Antibody variants against a bacterial DUF4248 domain-containing protein

How does an antibody grip a surface where greasy side chains sit beside polar backbone? Covering leucines and aromatic rings is favorable, but every polar group stripped of water along the way needs a new hydrogen-bonding partner. That is the problem posed by our site, a patch of helices and loops on a bacterial DUF4248 domain-containing protein.

Here is the target: MKDEDKLKIEKKHAGGIYLSDLAQQYFPNSTSRSAVNQLHRWFLLNPQLTRRLQELYYRPRQRALTPLQYEAVIEFLGEPGC

And here is the starting antibody Fv: VH: QVQLQESGPGLVKPSETLSLTCTVSGFTDDDYSDHWVRQAPGKGLEWLGVIIAGVPAFYNTPFTSRLTISVDTSKNQFSLKLSSVTAADTAVYYCARQHGMALLHWGQGTLVTVSS VL: EIVLTQSPDFQSVTPKEKVTITCRASQSVVHQLHWYQQKPDQSPKLLIKHISTLESGIPSRFSGSGSGTDFTLTINSLEAEDAATYYCQQTYDMPFTFGQGTKLEIK

Here is the predicted structure of the unmutated complex.
């Protein structure tokens, strides 16, 4: 099954930021899937960020980040470029 | 206030194993991301590798066959072993701890000379 | 492997002048580009992270800019204590790499 992010946009998680959208801001030349995979590799490089996300109830299959989870990612990885 | 300090022999004979320890103090952290960087006399910085909590160590390509980085969390130490050394391995060796994506905390560095 | 090339290798500068050091990456590192200062006989010290964010305690005369593959470290009014070697580093992908260094000396 190919990436169905477009089909699930209509079911956007309220109050969240899509993980795939954030990942593509960090990795603009990557597919949505490749960008998310690379973002998860950066999480592994940051065990402090990983612990912080766990404390904020992040789950590996989450499609969207809560505002607090997003702020944690930005704190450790920096603001993505435009 | 994380503090790092390198220790180990300053002189190593060719073909032997260079062995260094970095002692981390001022903050206990089970979520470590700890690096080794070296600098040959008069040269630039060369990244050697990293050990990250819960992840196998990653080594820079030229060192994959000779370099081992390990951690002893009971002593708040991580170590470097570089086998089969030559004069080209003479350098100041630094340990460093990552914060975010950058190396924020550095040890003082220790000179290791490879000589007969 | 991502190669970082700094320019110039060496620069002799007068106090209070503006200094610009560049770093060029062999491929995009997006914003995972950091700057370090190393004074003689000292360990490297983190100056700037993620292109332009000053580390705590770093004087405001230091600034960083750039994007993608081309990055600049600027010292707006050079102080004598800024005589050092400056390195860029990318942490976009492993292995992490440093530029070759730019040495600044005071005239």
């Amino acid at each position: 099954m190919k990436d169905e992010d477009k089909l699930k946009i209509e079911k956007k998680h309220a109050g969240g930021i899509y993980l795939s959208d954030l990942a593509q801001q960090y990795f603009p030349n990557s597919t949505s899937r490749s960008a998310v995979n690379q973002l998860h590799r950066w999480f592994l490089l940051n065990p402090q960020l990983t612990r912080r996300l766990q404390e904020l109830y992040y789950r590996p299959r989450q499609r969207a980040l809560t505002p607090l989870q997003y702020e944690a990612v930005i704190e450790f990885l920096g603001e993505p470029g435009c | 206030q994380v503090q790092l300090q390198e220790s180990g022999p300053g002189l190593v004979k060719p073909s032997e194993t260079l062995s260094l320890t970095c002692t981390v103090s001022g903050f206990t952290d089970d979520d470590y991301s700890d690096h080794w960087v070296r600098q040959a006399p008069g040269k630039g910085l060369e990244w050697l590798g990293v050990i990250i909590a819960g992840v196998p160590a990653f080594y820079n390509t030229p060192f994959t066959s000779r370099l081992t980085i390990s951690v002893d969390t009971s002593k708040n130490q991580f170590s470097l072993k570089l086998s089969s050394v030559t004069a080209a391995d003479t350098a100041v060796y630094y340990c460093a701890r990552q914060h975010g994506m950058a190396l924020l905390h550095w040890g003082q560095g220790t000179l290791v000379t490879v000589s007969s | 492997e991502i190669v970082l090339t700094q320019s110039p290798d060496f620069q002799s500068v007068t106090p209070k002048e503006k200094v610009t050091i560049t770093c060029r990456a062999s491929q995009s590192v997006v914003h995972q580009l950091h700057w370090y200062q190393q004074k003689p006989d000292q360990s490297p010290k983190l100056l700037i992270k993620h292109i332009s964010t000053l580390e705590s305690g770093i004087p405001s005369r230091f600034s960083g800019s750039g994007s993608g593959t081309d990055f600049t470290l600027t010292i707006n009014s050079l102080e004598a204590e800024d005589a050092a070697t400056y390195y860029c580093q990318q942490t976009y992908d492993m292995p992490f790499t440093f530029g070759q260094g730019t040495k600044l000396e005071i005239k």

None of these antibodies has been made or assayed, so structures and binding effects alike are predictions. Numbering runs sequentially along each chain and follows no antibody scheme. We compare each trial with the parent sequence, meaning the best design so far.

Trial 1. We begin with serine in place of light-chain Met94, which rests against the target's Leu45. Computed binding stays about level, and we keep the parent sequence. Serine makes no lasting contact, but heavy-chain Ala53, Val55 and Phe58 now meet target Pro47, Leu44 and Leu45 respectively, which may compensate.

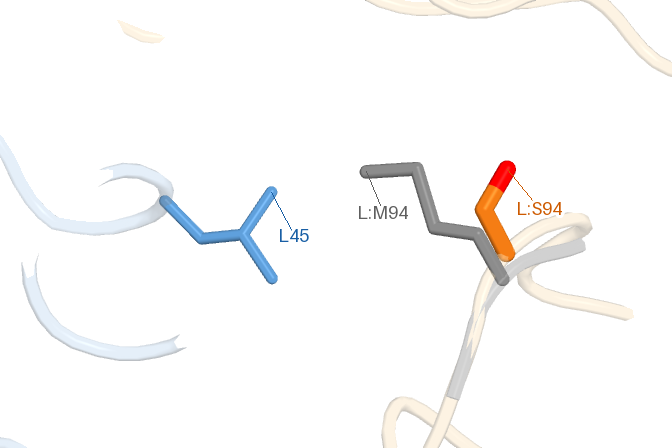
Serine (orange) in place of light-chain Met94 (gray), with target Leu45 in blue. These views use one predicted model apiece and draw its polar contacts as dashes; the text follows the consensus of the predictions, so the two can differ.

Trial 2. Now consider leucine in place of heavy-chain Gly100, a CDR-H3 residue that just grazes target Asn46 and Phe76. The modelled interaction gets weaker, so glycine stays. No reliable bound arrangement emerges, and we can only suspect that leucine is too bulky here.

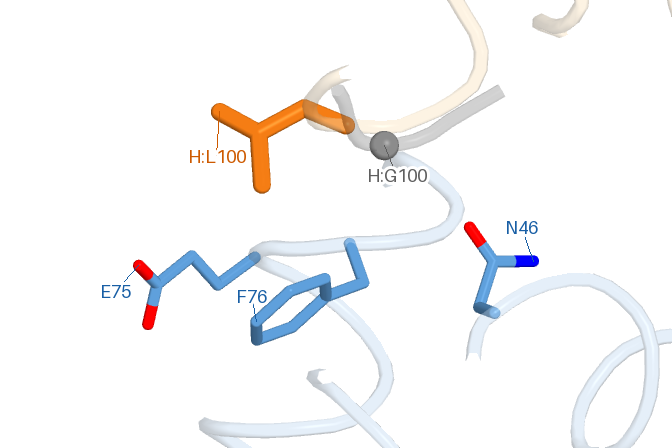
Leucine in place of heavy-chain Gly100, with target Asn46, Glu75 and Phe76.

Trial 3. Next door, we put tyrosine in place of heavy-chain Met101, which lies against target Trp42 and Leu77. Computed binding goes down sharply, and the substitution is dropped. The complex is too uncertain to inspect, but a rigid ring plausibly cannot fit where flexible methionine does.

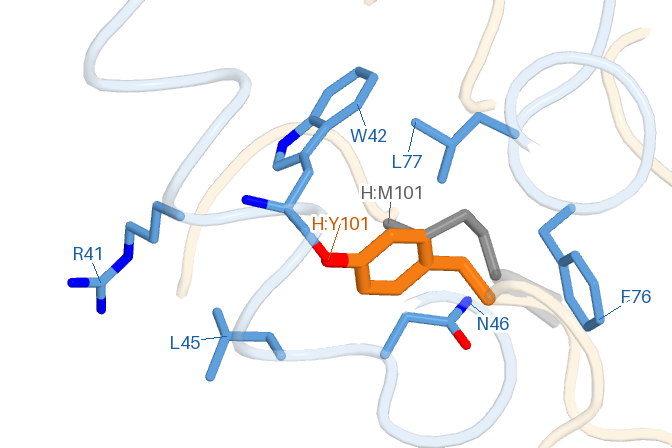
Tyrosine in place of heavy-chain Met101, with target residues including Trp42 and Leu77.

Trial 4. Three heavy-chain substitutions come together: glycine in place of Asp30, phenylalanine in place of Ser33 and alanine in place of Ile52. Asp30 has no stable partner, Ser33 touches target Pro47, and Ile52 covers target Leu45 and Pro47. The set is predicted to diminish binding greatly and is discarded. Without a trustworthy structure, we cannot separate crowding, lost packing and added flexibility as causes.

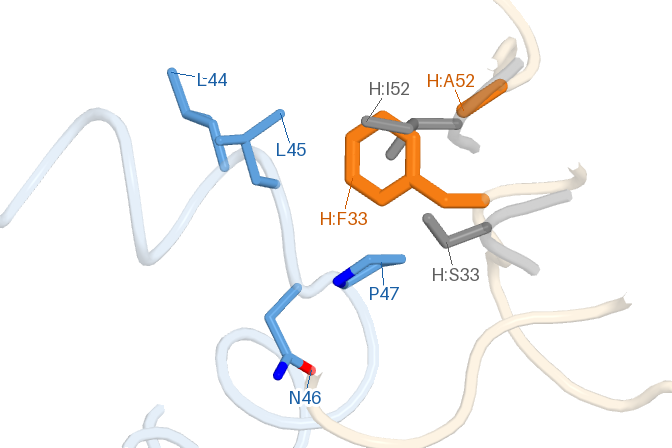
Phenylalanine and alanine in place of heavy-chain Ser33 and Ile52, with target Leu44 through Pro47.

Trial 5. In CDR-L1, we try asparagine in place of light-chain His31, which contacts target Tyr26 and Gly78 and hydrogen-bonds to the backbone of Leu77. Computed binding goes up, giving us a new parent sequence. Asparagine bonds to the target backbone at Leu77, Gly78 and Glu79 while touching Tyr26 and Pro80. Its compact amide probably matches this stretch better than a ring does. Light-chain Tyr92 also gains a hydrogen bond to the backbone of target Tyr26.

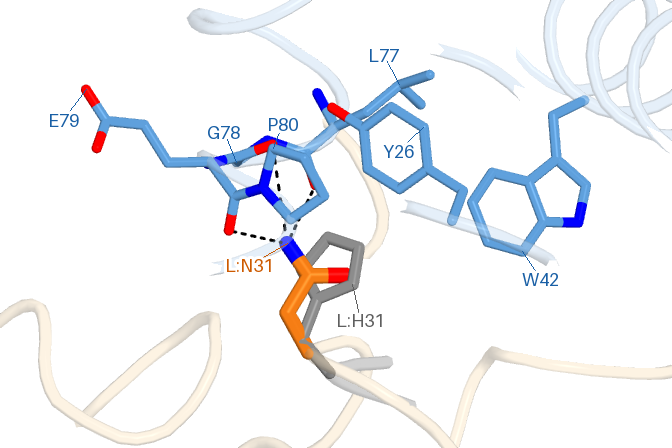
Asparagine in place of light-chain His31, with target Tyr26, Trp42 and Leu77 through Pro80.

Trial 6. Take isoleucine in place of light-chain Tyr92. Besides bonding to the backbone of target Tyr26, this CDR-L3 tyrosine leans on target Phe27 and Trp42. The modelled interaction gets much weaker, and tyrosine stays. Isoleucine engages only Trp42, through packing and its own backbone, suggesting that this short, branched side chain cannot span the patch.

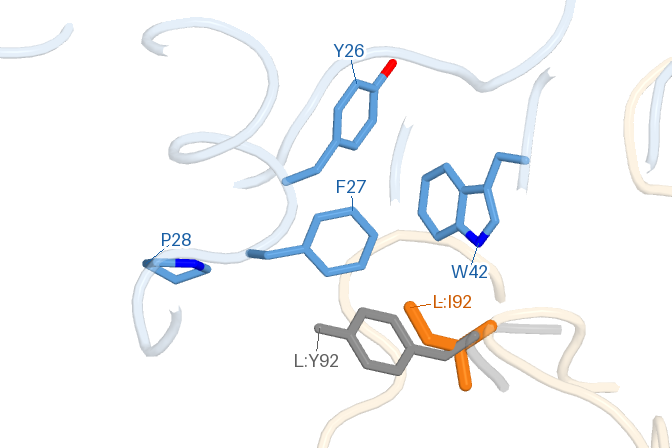
Isoleucine in place of light-chain Tyr92, with target Tyr26, Phe27, Pro28 and Trp42.

Trial 7. What about leucine in place of light-chain Tyr92, with the same contacts at stake? It is predicted to diminish binding, so the parent sequence stands. Leucine reaches both target Phe27 and Trp42, and its backbone bonds to Gln38 and Trp42. Keeping Phe27 may explain why it suffers less than isoleucine, though the bond to target Tyr26 is still missing.

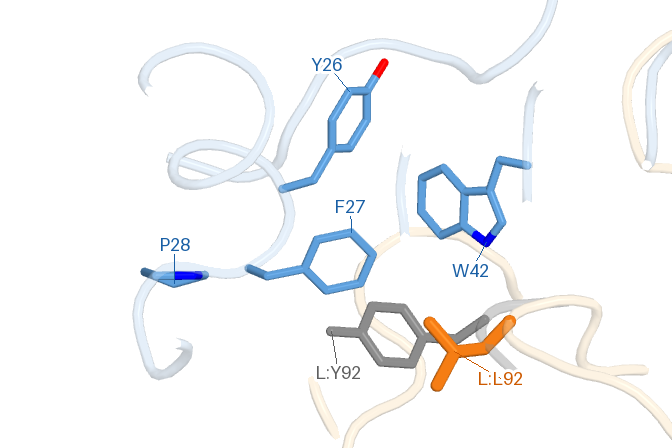
Leucine in place of light-chain Tyr92, with target Tyr26, Phe27, Pro28 and Trp42.

Trial 8. And arginine in place of light-chain Tyr92, facing that same aromatic patch? Computed binding hardly moves, and we retain tyrosine. Arginine lies along target Phe27, bonds to Gln38 through its side chain and to Trp42 through its backbone. Light-chain Val30 also picks up target Phe27 and Trp42. A long side chain with a polar tip, which arginine and tyrosine share, may be what counts.

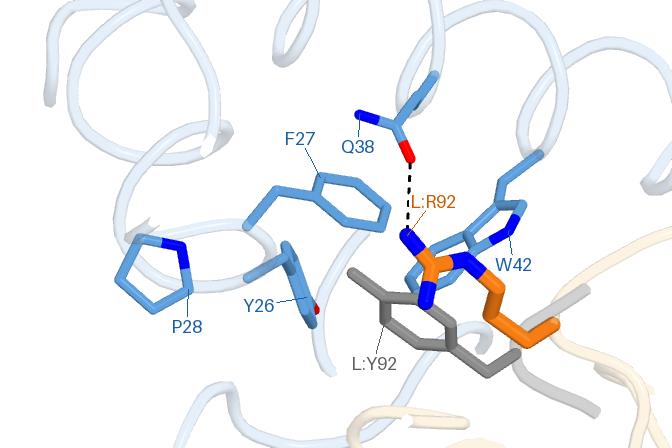
Arginine in place of light-chain Tyr92, with target residues including Phe27, Gln38 and Trp42.

Trial 9. We return to CDR-H3 with serine in place of heavy-chain Gly100, which only skims target Asn46 and Phe76. The modelled interaction gets stronger, and serine joins the parent sequence. It settles against Phe76, although heavy-chain Met101 loses a backbone hydrogen bond to that residue. Recalling leucine, we can infer a gap with room for only a small side chain.

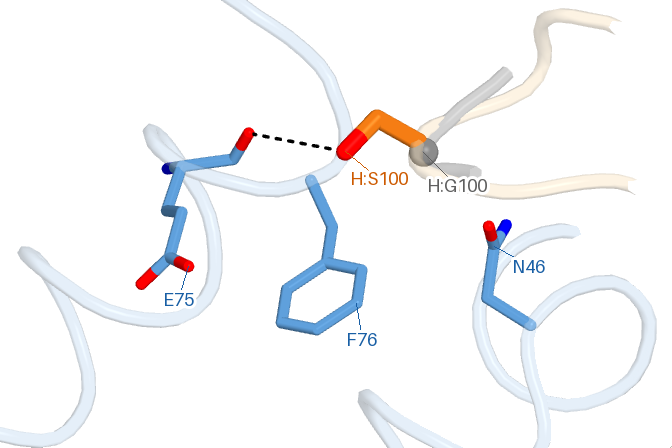
Serine in place of heavy-chain Gly100, with target Asn46, Glu75 and Phe76.

Trial 10. Here we combine threonine in place of heavy-chain Asp30, lysine in place of light-chain Thr53 and tryptophan in place of light-chain Phe96. The first two have no consistent target contact, and Phe96 brushes target Leu45. The combination is predicted to boost binding, and all three carry forward. Threonine grazes target Gln48 and Arg51, tryptophan grazes Leu45, and lysine finds no partner, which explains little. Elsewhere, heavy-chain Tyr32 meets target Gln48 and heavy-chain Ser33 bonds to the Leu45 backbone, while some other packing is lost. The benefit may be indirect, and no single substitution can claim it.

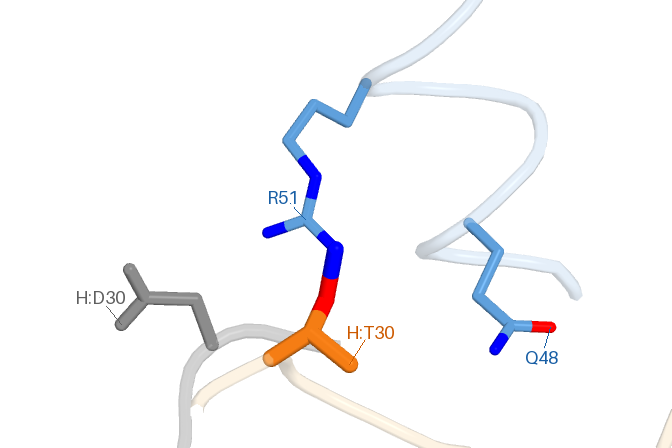
Threonine in place of heavy-chain Asp30, with target Gln48 and Arg51.

Trial 11. In CDR-H2, we put alanine in place of heavy-chain Val55, which now touches target Leu44. The modelled interaction is essentially unchanged, so valine remains. Alanine loses that contact, which suggests it contributes little.

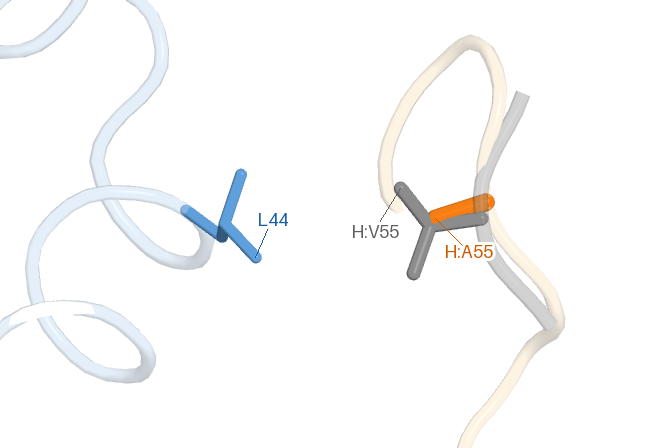
Alanine in place of heavy-chain Val55, with target Leu44.

Trial 12. The heavy chain now takes phenylalanine in place of Tyr32, aspartate in place of Ser33 and proline in place of Ile52. The originals respectively touch target Gln48, bond to the Leu45 backbone and rest on Leu45. Computed binding goes down steeply, and none is kept. Phenylalanine holds on to Gln48, aspartate meets Leu45 and Pro47 without the hydrogen bond, and proline scarcely reaches Leu45. Trading a hydroxyl for a charge beside nonpolar residues could be costly, but this trial does not isolate that effect.

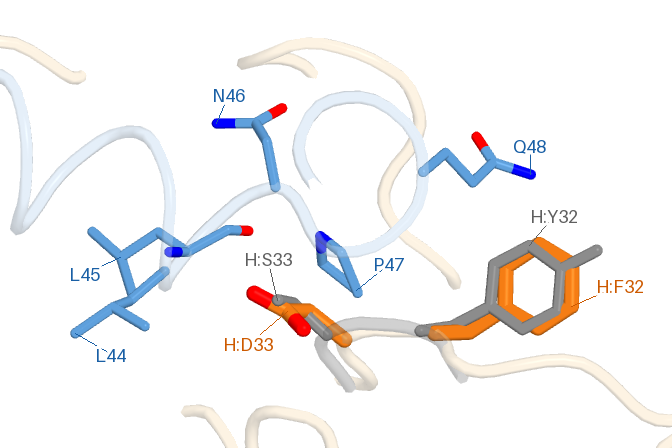
Phenylalanine and aspartate in place of heavy-chain Tyr32 and Ser33, with target Leu44 through Gln48.

Trial 13. Next is threonine in place of heavy-chain Ser33, the hydrogen-bonding partner of the target's Leu45 backbone. Predicted binding holds steady, and serine stays. Threonine makes the same bond, so its hydroxyl appears to do the same job, although heavy-chain Tyr32 slips off target Gln48.

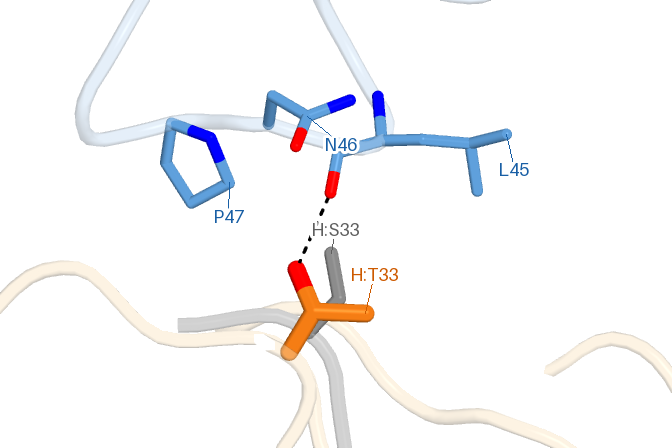
Threonine in place of heavy-chain Ser33, with target Leu45, Asn46 and Pro47.

Trial 14. Consider methionine in place of heavy-chain Ile52, which sits against target Leu45. We see little change in computed binding and keep isoleucine. Methionine reaches target Leu44 as well as Leu45, but, as in trial 11, touching Leu44 seems to matter little.

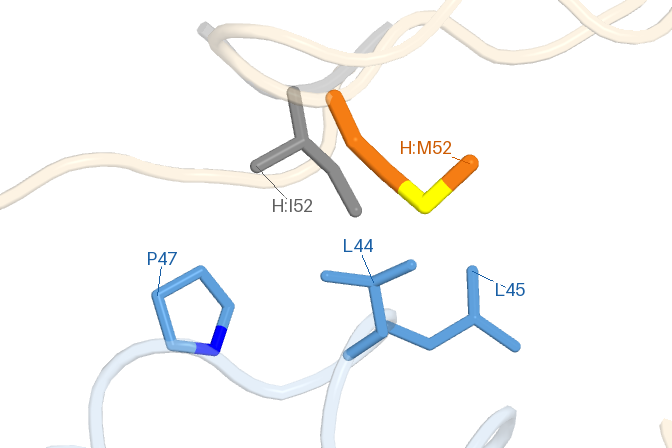
Methionine in place of heavy-chain Ile52, with target Leu44, Leu45 and Pro47.

Trial 15. Within heavy-chain CDR-H2, we put proline in place of Ile52, serine in place of Ala53 and glutamate in place of Phe58. Only Ile52 has a regular partner, target Leu45. The modelled interaction is about as strong as before, and the parent sequence stands. Proline now covers target Leu45 and Pro47, serine brushes Pro47, and glutamate stays unengaged. Heavy-chain Asp29 and Gln98 gain hydrogen bonds to target Gln48 and Asn46 respectively. Proline is tolerated in this company, so it probably does not explain trial 12 alone.

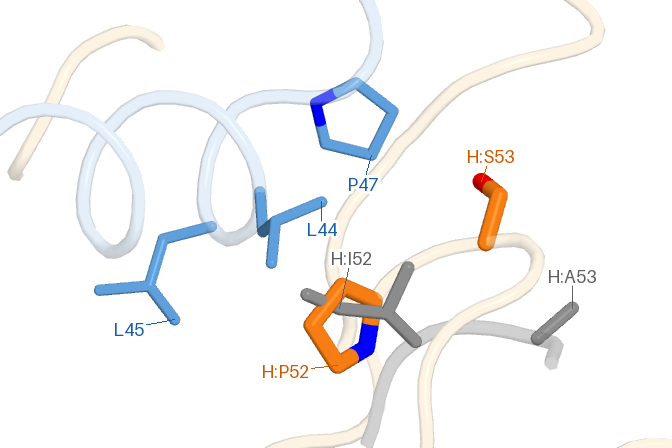
Proline and serine in place of heavy-chain Ile52 and Ala53, with target Leu44, Leu45 and Pro47.

The best design overall comes from trial 10, with computed binding far above the start and a confidently predicted interface. It carries heavy-chain Thr30 and Ser100, and light-chain Asn31, Lys53 and Trp96.

Here is its sequence: VH: QVQLQESGPGLVKPSETLSLTCTVSGFTDTDYSDHWVRQAPGKGLEWLGVIIAGVPAFYNTPFTSRLTISVDTSKNQFSLKLSSVTAADTAVYYCARQHSMALLHWGQGTLVTVSS VL: EIVLTQSPDFQSVTPKEKVTITCRASQSVVNQLHWYQQKPDQSPKLLIKHISKLESGIPSRFSGSGSGTDFTLTINSLEAEDAATYYCQQTYDMPWTFGQGTKLEIK

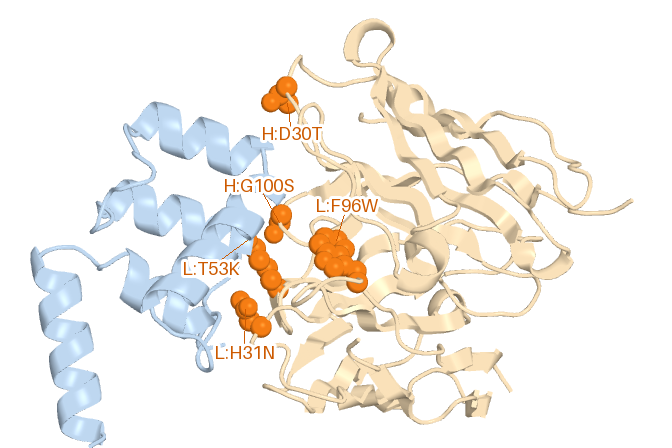
The final complex, with the target pale blue, the antibody pale orange and side chains that differ from the start as orange spheres.

So what does this target want? The predictions favor hydrogen bonds to its backbone around well-fitted nonpolar contacts. They prefer a compact amide at light-chain 31, facing target Leu77 through Glu79, and a small serine at heavy-chain 100, which in the final model both touches target Phe76 and bonds to its backbone. Around target Trp42 and Phe27, they favor flexible methionine at heavy-chain 101 and a long, polar-tipped tyrosine or arginine at light-chain 92. Serine or threonine at heavy-chain 33 serves the target's Leu45 backbone. Heavy-chain Gln98 and His99 and light-chain Gln32 and His50 supply further modelled hydrogen bonds, though no trial varies them.

The predictions leave latitude at heavy-chain 52 and 55 and light-chain 94. They disfavor leucine at heavy-chain 100, tyrosine at heavy-chain 101 and branched aliphatic side chains at light-chain 92. Phenylalanine and aspartate at heavy-chain 33 also deserve caution, although we see them only alongside other substitutions.